A nanobody against a DUF503 domain-containing protein, one change at a time

The target is a DUF503 domain-containing protein from Eubacteriaceae: MFIAGCEVEFLIYESGSLKEKRSVVKSLINKIKSRFAISVIESGDNDLWKKGKIGFSFCSLSQVGIDQKLDKILELIEQENRIEVVEIKNEIMKI
The starting nanobody, numbered like the target straight along the chain shown: QVQLQESGGGLVQTGGSLRLSCKASGRTFSTLSFAWSRQAPGKQREFVASIGSSGSFGYYSGSVKGRFTVSRDNAKETVYLQMNDLKPEDSAVYYCAAIDSSSITVNLDRYDYWGRGTQVTVSS

Predicted complex (target, then binder):
Amino acid sequence: MFIAGCEVEFLIYESGSLKEKRSVVKSLINKIKSRFAISVIESGDNDLWKKGKIGFSFCSLSQVGIDQKLDKILELIEQENRIEVVEIKNEIMKI
Amino acid sequence: QVQLQESGGGLVQTGGSLRLSCKASGRTFSTLSFAWSRQAPGKQREFVASIGSSGSFGYYSGSVKGRFTVSRDNAKETVYLQMNDLKPEDSAVYYCAAIDSSSITVNLDRYDYWGRGTQVTVSS
Repeated sequence: MFIAGCEVEFLIYESGSLKEKRSVVKSLINKIKSRFAISVIESGDNDLWKKGKIGFSFCSLSQVGIDQKLDKILELIEQENRIEVVEIKNEIMKI
Repeated sequence: QVQLQESGGGLVQTGGSLRLSCKASGRTFSTLSFAWSRQAPGKQREFVASIGSSGSFGYYSGSVKGRFTVSRDNAKETVYLQMNDLKPEDSAVYYCAAIDSSSITVNLDRYDYWGRGTQVTVSS
């Protein structure tokens, strides 16, 4: 069995407030949870309103299954016009 | 401490394919993450694709996603960029870059090691 843990850091375009950041991050988390039924959290306590960081995890029976789901999740994240992805950390563990 | 050597560039027609290679030497290949960048005449260097030290996952700029595939072969200490459906706007010098980190970043300034580049020219 394989387990994936990922963090995605992104810039938030035209964010001028914490309220705008929370709206973008919450919307993104809800979309991911709705489509993939995986554990997703806001993982950064970053500087205010210009950056966001989310963390998520899931498991699969195969490495190919991990890679395919990661690609789909990142594709969904990239559909969000209000952000630009800047860093991705991932760890894959075989148990 | 890491030396990178790109190869596989050349002249190709629109719609054609090329495979670039980046041979790494000087440090443990398995701890490095890699990026491909490109620079066209009169333009700034831009991010193309990257692959993390964990292996099979690639991340791509929007302009190349679906057409380019990054991969790595740890036994050969080589990173590849398979470029399909090439367009004239893909013409550039392509550079391989590396960082001793498991993270993938689109910020090219974060990469410590750079190759000399290989020219790709796509004709109309």

Every structure and every binding outcome below is a computer estimate based on predicted interfaces, and none of it has been measured.

The first round is V106L, in CDR3. Here is the call for V106L: predicted binding is flat. Val106 pairs backbone to backbone with the target's Val86 and rests its side chain on that same residue. Leu106 keeps both contacts and reaches the target's Val85 as well. Elsewhere, the binder's Tyr59 lets go of Val85 and Ser103 loses its hydrogen bond to Glu87. One nonpolar side chain stands in for another here, which probably explains the small effect. The working design stays as it was.

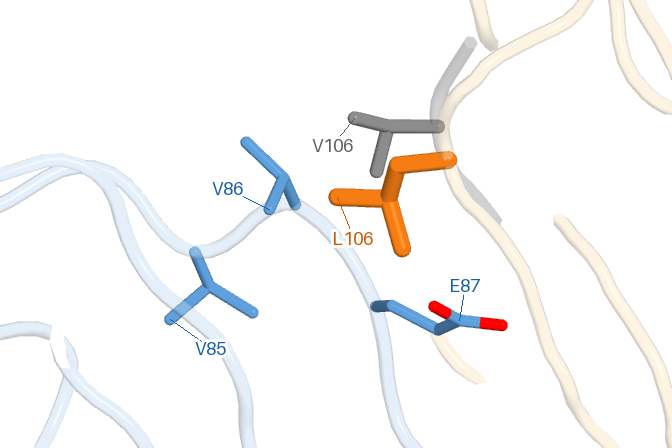
Close-up of V106L, with the old side chain in gray, the new one in orange and the target's Val85, Val86 and Glu87 in blue. Throughout, dashed lines are the polar contacts of just the one model drawn; only those that persist from model to model count as bonds in the text.

Next is V106M, at the same CDR3 position. The V106M variant is likely to bind the target about as well as the working design. Met106 keeps the backbone pairing with the target's Val86 and the packing against it, and its long, flexible side chain also touches Ile88. Over in CDR2, Ser54 loses its hydrogen bond to the target's Asn90. This strand seems to accept several nonpolar side chains opposite Val86. Val106 stays.

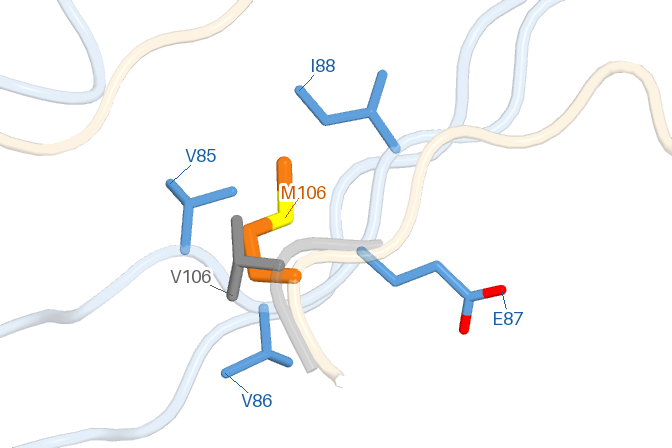
Close-up of V106M with the target's Val85, Val86, Glu87 and Ile88.

Let's talk about I104L, two residues earlier in CDR3. It doesn't change predicted binding to the target. Ile104 pairs backbone to backbone with the target's Ile88, and Leu104 does the same. The one other difference is that the binder's Phe57 now also touches Asp71 on the target's helix. Leucine and isoleucine are the same size and equally nonpolar, so a quiet result is no surprise. The working design keeps Ile104.

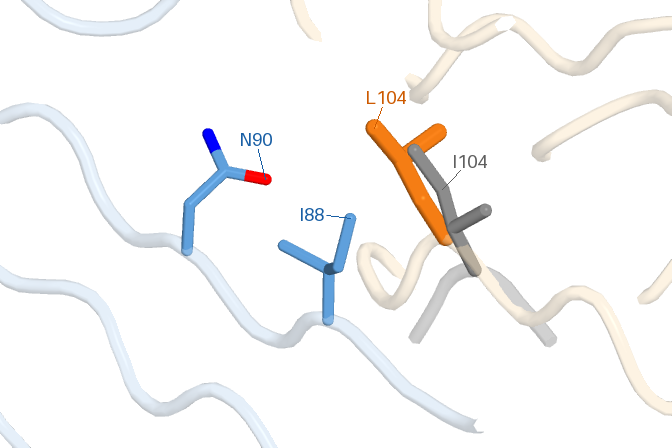
Close-up of I104L with the target's Ile88 and Asn90.

Now a double replacement, Y59T/R110G, in CDR2 and CDR3. When you put Y59T/R110G into the binder, computed affinity for the target holds. Tyr59 starts with a hydrogen bond to the target's Glu78 and lies against Glu78, Val85 and Ile88; the smaller Thr59 touches only Val85. Arg110 starts in a salt bridge with Glu87, and Gly110 has no side chain to make one. The binder also shifts on the target: Phe57 trades Leu70 for Glu75 and Glu78, the backbone of Ser56 bonds to Asp71, and Ser103 leaves Glu87. The new contacts may offset the lost ones, but the pair can't be separated. Neither replacement is carried forward.

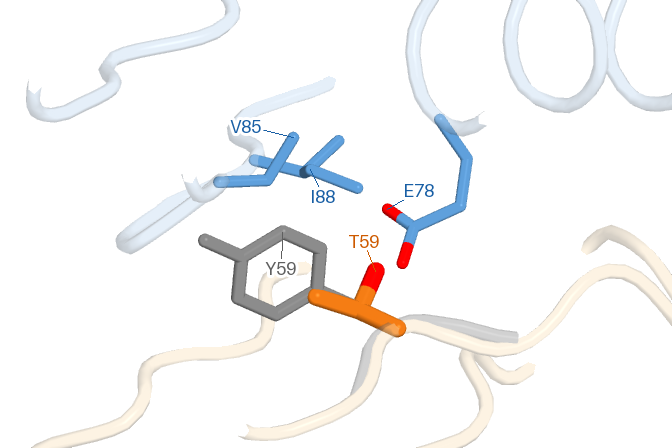
Close-up of Y59T, the old binder laid onto the new pose, with the target's Glu78, Val85 and Ile88.

S102K/R110F puts both changes in CDR3. The target is expected to associate with the S102K/R110F variant less readily than with the working design. Ser102 makes only slight contact with the target's Glu91, while Arg110 holds its salt bridge with Glu87. The model gives no reliable placement for the variant, so its new contacts can't be described. Phenylalanine has no charge to offer Glu87, which may matter, but a lysine near Glu91 looks reasonable on charge alone, so the cause stays open. The working design is unchanged.

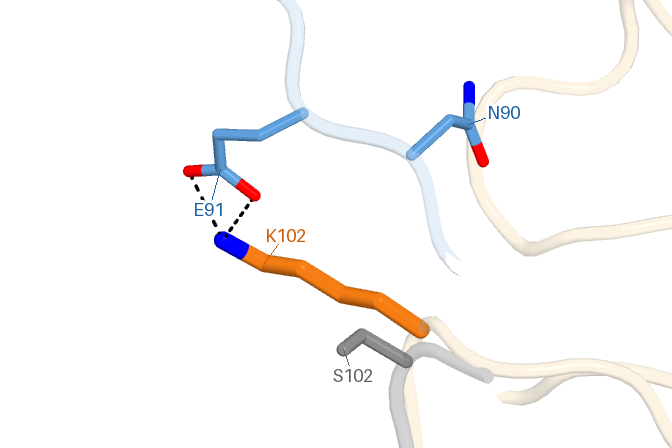
Close-up of S102K with the target's Asn90 and Glu91.

G55N/N107L changes CDR2 and CDR3 together. The G55N/N107L variant is predicted to be a stronger binder than the working design. Neither Gly55 nor Asn107 has a steady contact beforehand. Asn55 forms a hydrogen bond to the target's Asn90 and packs against Ile92, while Leu107 settles on Val86. Ser54 now bonds to the backbone of Asn90, and Phe57 adds Asp67 and Asp71. The binder's Lys65 loses its salt bridge with Glu78. Both positions go from idle to useful, a plausible reason for the gain, though nothing here says which matters more. Both replacements go into the working design.

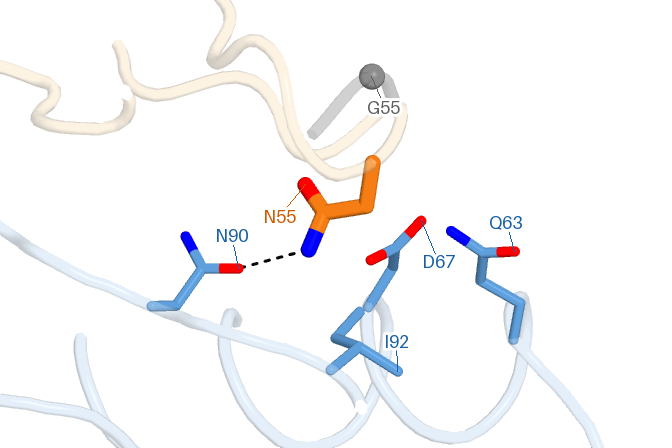
Close-up of G55N with the target's Gln63, Asp67, Asn90 and Ile92.

N55D/R110D revisits the new Asn55 along with Arg110. Here is the call for N55D/R110D: predicted binding is down. Before the change, Asn55 bonds to the target's Asn90 and packs on Ile92, and Arg110 is in its salt bridge with Glu87. The variant has no dependable modelled placement, so there are no new contacts to read. Asp110 would put a negative charge where a positive one had been meeting Glu87, and repulsion is a likely part of the trouble. The share owed to Asp55 is unknown. Asn55 and Arg110 stay.

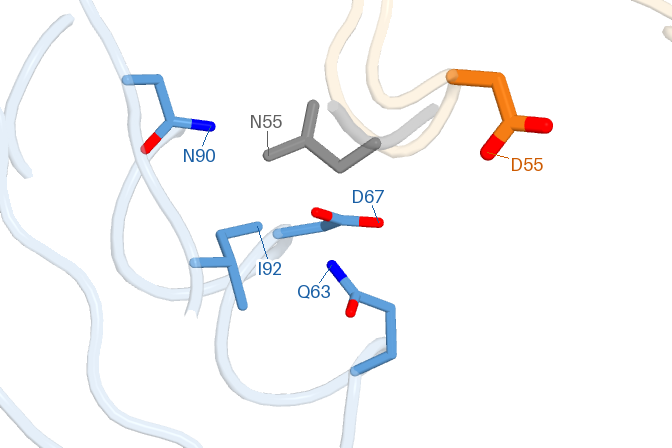
Close-up of N55D with the target's Gln63, Asp67, Asn90 and Ile92.

F57L is a single replacement in CDR2. The F57L variant is likely to bind the target more avidly than the working design. Phe57 lies across Asp67, Leu70, Asp71 and Leu74 on the target's helix; Leu57 keeps the first three and gives up Leu74. Its neighbors rearrange: Asn55 swaps its bond to Asn90 for one to Asp67 and packs there too, and Ser56 now reaches Asp67 through its backbone instead of its side chain. Tyr59 loses Leu74. Leucine is still nonpolar, which suits Leu70, but the contacts don't clearly show why it should beat phenylalanine. Leu57 joins the working design.

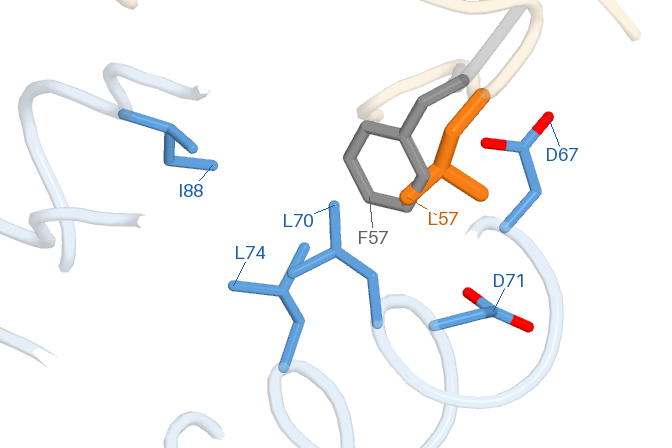
Close-up of F57L with the target's Asp67, Leu70, Asp71, Leu74 and Ile88.

Let's talk about N55H, alone in CDR2. It hurts predicted binding to the target, and by a lot. Asn55 is bonding to the target's Asp67 while packing on Asp67 and Ile92. His55 still touches Ile92 and adds Leu70, but both contacts with Asp67 disappear, as does the hydrogen bond from the backbone of Ser56 to Asp67. The likely reason is that the bulkier ring gives up a polar contact without replacing it. Asn55 stays.

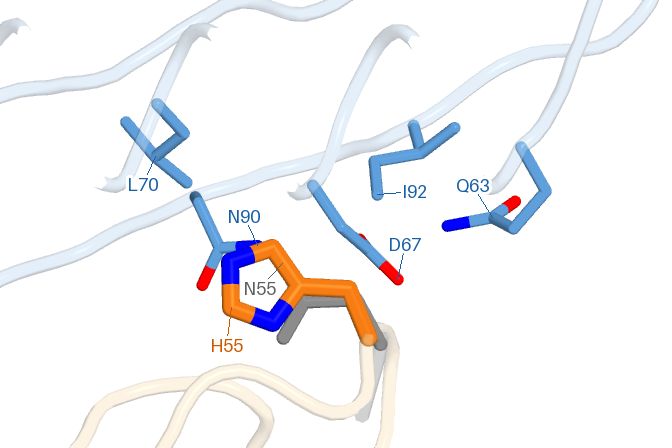
Close-up of N55H with the target's Gln63, Asp67, Leu70, Asn90 and Ile92.

N55S/I104V pairs the same CDR2 position with one in CDR3. When you put N55S/I104V into the binder, modelled affinity for the target falls sharply. Ser55 keeps the hydrogen bond to the target's Asp67 but loses the packing on Asp67 and Ile92, and the Ser56 backbone bond to Asp67 goes too. Val104 keeps everything Ile104 had: the backbone pairing with Ile88 and the packing on it. The shorter reach of serine is a fair suspect, though the two replacements aren't tested apart. The working design is unchanged.

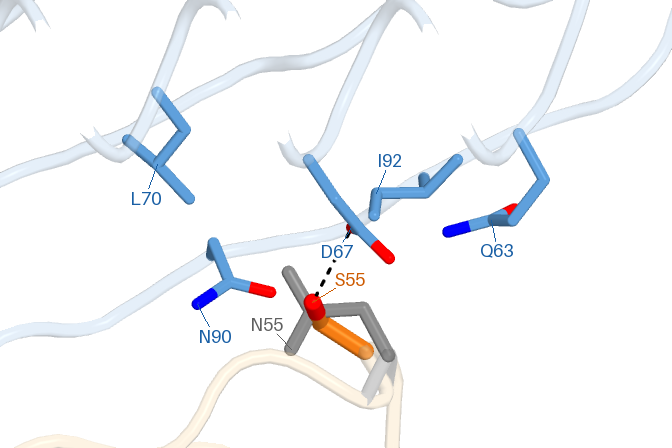
Close-up of N55S with the target's Gln63, Asp67, Leu70, Asn90 and Ile92.

S103I/I104L sits entirely in CDR3. The target is expected to associate with the S103I/I104L variant as readily as with the working design. Ser103 packs on the target's Glu87 and Lys89, and Ile103 does the same. Leu104 keeps the backbone pairing with Ile88 but no longer packs on it, while Thr105 gains a hydrogen bond to Glu87. With most contacts preserved, a level result makes sense. Neither replacement is kept.

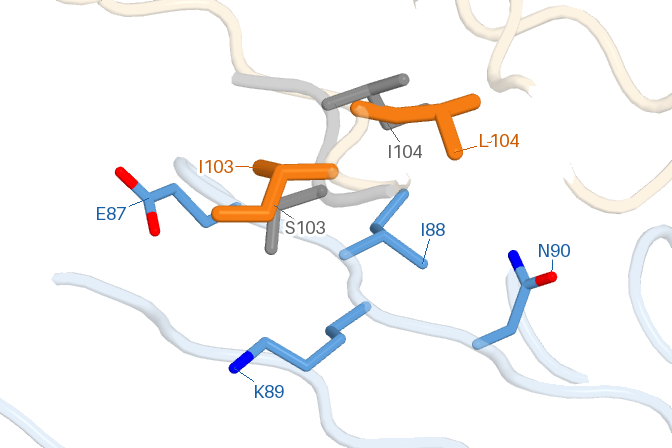
Close-up of S103I/I104L with the target's Glu87, Ile88, Lys89 and Asn90.

L57N goes back to the CDR2 residue facing the helix. The L57N variant is predicted to be a far weaker binder than the working design. Leu57 packs on the target's Asp67, Leu70 and Asp71. Asn57 bonds to the backbone of Asp67 and still packs on that residue, but leaves Leu70 and Asp71. Ser56 now uses its side chain to bond to Asp67, and Asn55 loses Asp67 entirely. A polar side chain is probably a poor match for Leu70, and the extra hydrogen bond doesn't make up for it. Leu57 stays.

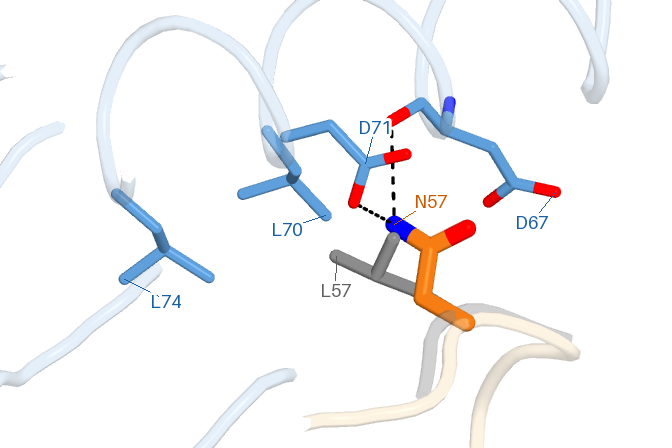
Close-up of L57N with the target's Asp67, Leu70, Asp71 and Leu74.

S54H/Y59M changes two CDR2 residues. Here is the call for S54H/Y59M: predicted binding is down, by a wide margin. Ser54 bonds to the backbone of the target's Asn90 and packs on it; His54 packs on Ile92 instead. Tyr59 loses its hydrogen bond to Glu78, and Met59 lies on Val85, Val86 and Ile88. Asn55 drops its contacts with Asp67 and Ile92. There are gains, including a Lys65 salt bridge with Glu78, a Ser56 bond to Asp71 and Leu57 against Leu74, but they don't rescue the result. Methionine can't replace tyrosine's hydroxyl, a possible factor, though His54 may be just as much to blame. Both old residues stay.

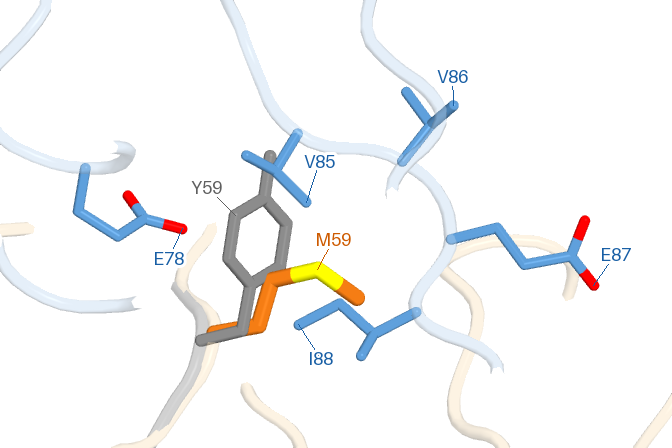
Close-up of Y59M, the old binder laid onto the new pose, with the target's Glu78, Val85, Val86, Glu87 and Ile88.

I104V/T105Y changes neighbors in CDR3. The I104V/T105Y variant is likely to bind the target much less avidly than the working design. Val104 again matches Ile104 contact for contact at Ile88. Thr105 bonds to the backbone of the target's Val86 and packs on Glu87; Tyr105 keeps only the packing. Asn55 switches from Asp67 to Asn90, the Ser56 backbone bond to Asp67 is lost, and Lys65 finds a salt bridge with Asp71. The contacts don't settle which of these changes is costly. The working design stands.

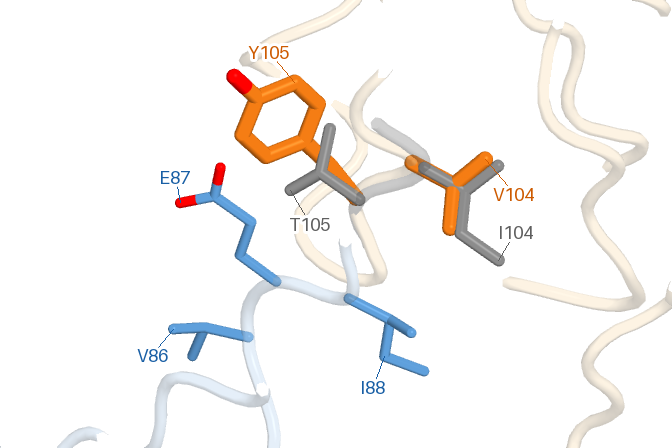
Close-up of I104V/T105Y with the target's Val86, Glu87 and Ile88.

Let's talk about I104L/V106L, which combines two CDR3 replacements already seen singly in the starting background. Together, in the current one, they hurt predicted binding to the target badly. Both leucines keep the backbone pairing and packing of the residues they replace, on the target's Ile88 and Val86. Thr105 loses its bond to the backbone of Val86, while Asn55 bonds to Asn90 and Lys65 to Glu78. That list looks too mild for so large a drop, so the reason remains unclear. Ile104 and Val106 stay.

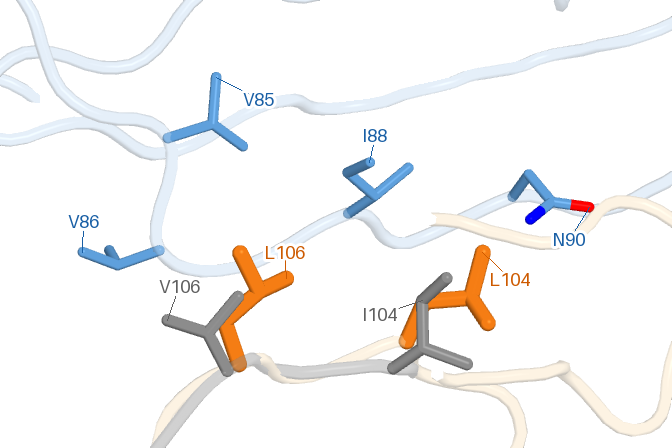
Close-up of I104L/V106L with the target's Val85, Val86, Ile88 and Asn90.

L57Y/T105I spans CDR2 and CDR3. When you put L57Y/T105I into the binder, predicted affinity for the target rises by a large step. Tyr57 keeps Leu57's packing on the target's Asp67, Leu70 and Asp71, adds Leu74, and forms a hydrogen bond to Asp71. Ile105 gives up Thr105's bond to the backbone of Val86 but still packs on Glu87. Asn55 moves from Asp67 to Asn90, bonding to both its side chain and its backbone, and Tyr59 picks up Leu74. Tyrosine offers a broad ring for the leucines and a hydroxyl for the aspartate, a likely contributor, but Ile105's share is untested. Both replacements enter the working design.

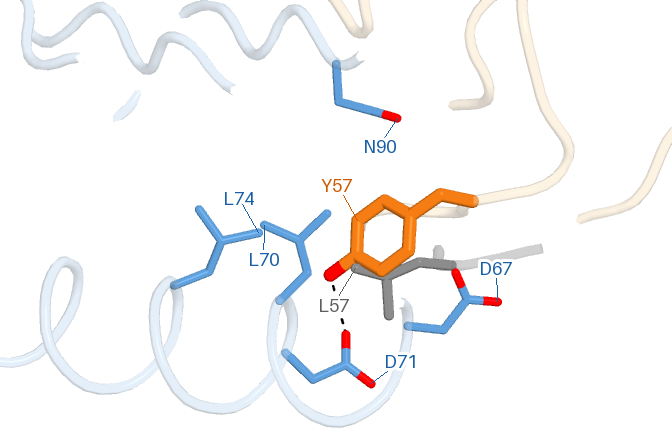
Close-up of L57Y with the target's Asp67, Leu70, Asp71, Leu74 and Asn90.

Y57R tests the new tyrosine by itself. The target is expected to associate with the Y57R variant far less readily than with the working design. Arg57 makes a salt bridge with the target's Asp71 and still packs on Asp67 and Leu70, but it loses Leu74. Asn55 also loses its bond to the backbone of Asn90 and its packing on Ile92. The opposite charge suits Asp71, yet it probably can't make up for the lost aromatic surface. Tyr57 stays.

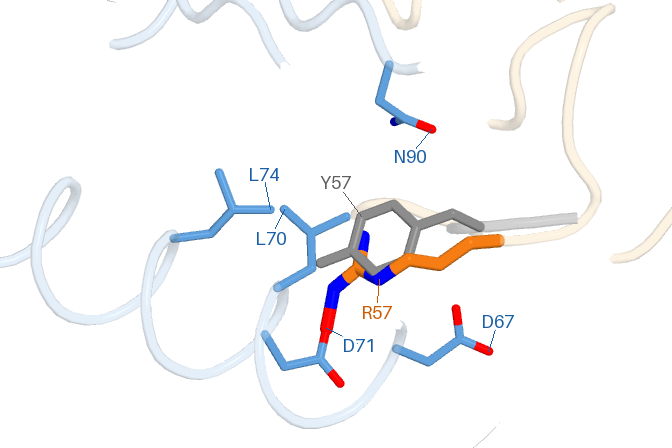
Close-up of Y57R with the target's Asp67, Leu70, Asp71, Leu74 and Asn90.

S54A/Y57D alters two CDR2 residues. The S54A/Y57D variant is predicted to be a far weaker binder than the working design. Ala54 has no hydroxyl to bond to the backbone of the target's Asn90 and makes only slight contact there. Asp57 loses all of Tyr57's contacts and sits near Asp67, negative beside negative. Asn55 again loses the Asn90 backbone and Ile92, and Tyr59 trades Leu74 for Val85. Charge repulsion at 57 is a likely part of the loss, with Ala54's part unresolved. Neither replacement is kept.

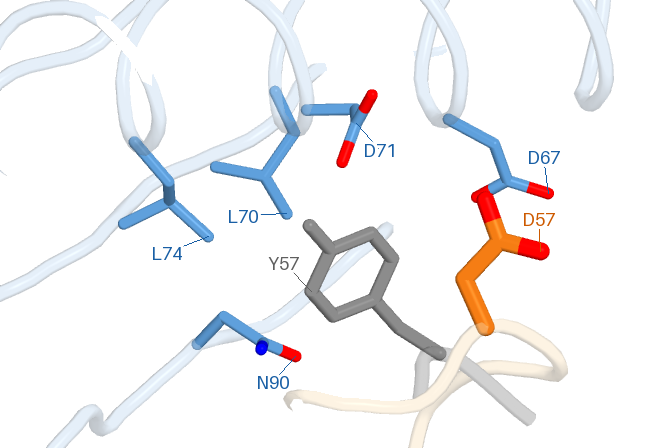
Close-up of Y57D with the target's Asp67, Leu70, Asp71, Leu74 and Asn90.

S103Q/I105V returns to CDR3. Here is the call for S103Q/I105V: predicted binding is down, and steeply. Ser103 bonds to the target's Glu87 and packs on it, whereas Gln103 packs on Lys89 instead. Val105, smaller than Ile105, has only faint contact with Val86 and Glu87. The binder's Arg110 also ends up near the target's Lys51, two positive charges close together. Weaker contact with Glu87 probably contributes, but the two replacements can't be told apart. Ser103 and Ile105 stay.

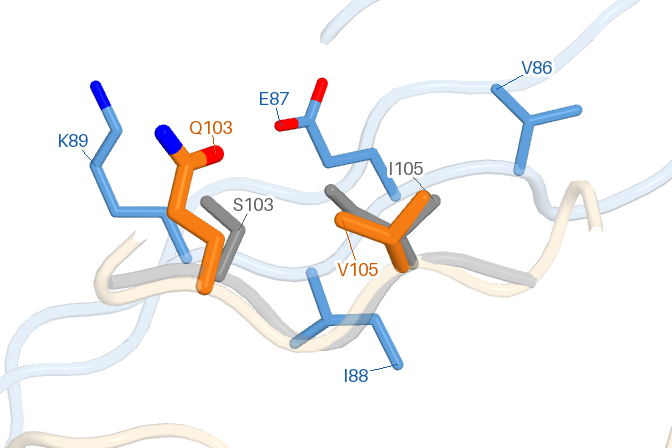
Close-up of S103Q/I105V with the target's Val86, Glu87, Ile88 and Lys89.

The best design overall is therefore the one produced by L57Y/T105I. It differs from the start by G55N, F57Y, T105I and N107L, and is predicted to bind far better than the start: QVQLQESGGGLVQTGGSLRLSCKASGRTFSTLSFAWSRQAPGKQREFVASIGSSNSYGYYSGSVKGRFTVSRDNAKETVYLQMNDLKPEDSAVYYCAAIDSSSIIVLLDRYDYWGRGTQVTVSS

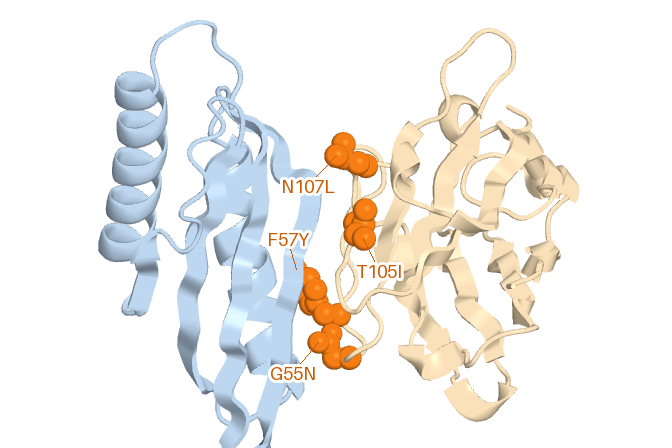
The whole final complex, with the target in pale blue, the binder in pale orange and the side chains that differ from the start as orange spheres.

So what does this target want from a binder, as far as the predictions go? They favor a CDR2 that covers the helix and a CDR3 that pairs with the strand.

Position 57 teaches the most. It faces Leu70 and Leu74 with Asp67 and Asp71 alongside, and it favors a nonpolar or aromatic side chain. Tyrosine appears in the best design, though it arrived together with Ile105. Asparagine and arginine each fare far worse alone, and aspartate does so in company. At 55, asparagine is favored: it can bond to Asp67 or Asn90 and pack on Ile92. Histidine alone is much worse, and serine and aspartate are found only in losing pairs. Serine at 54, bonding to the backbone of Asn90, looks worth keeping, though both of its replacements were tested in pairs.

In CDR3, residues 104 and 106 pair with the backbones of Ile88 and Val86 and want nonpolar side chains. Single swaps there change little in the starting design, but leucine at both is much worse in the later one. Leu107 on Val86 and Ile105 against Glu87 both belong to winning pairs, so their individual value is unproven. Ser103 bonds to Glu87 in the best design; isoleucine is tolerated there in one pair, while glutamine is in a losing one.

Tyr59, bonding to Glu78, and Arg110, in a salt bridge with Glu87, are sensible to keep, but the evidence is softer: losing both at once leaves the starting design's predicted binding level. Above all, avoid adding negative charge opposite Asp67 or Glu87, and don't trade the nonpolar contact at 57 for a lone hydrogen bond or salt bridge.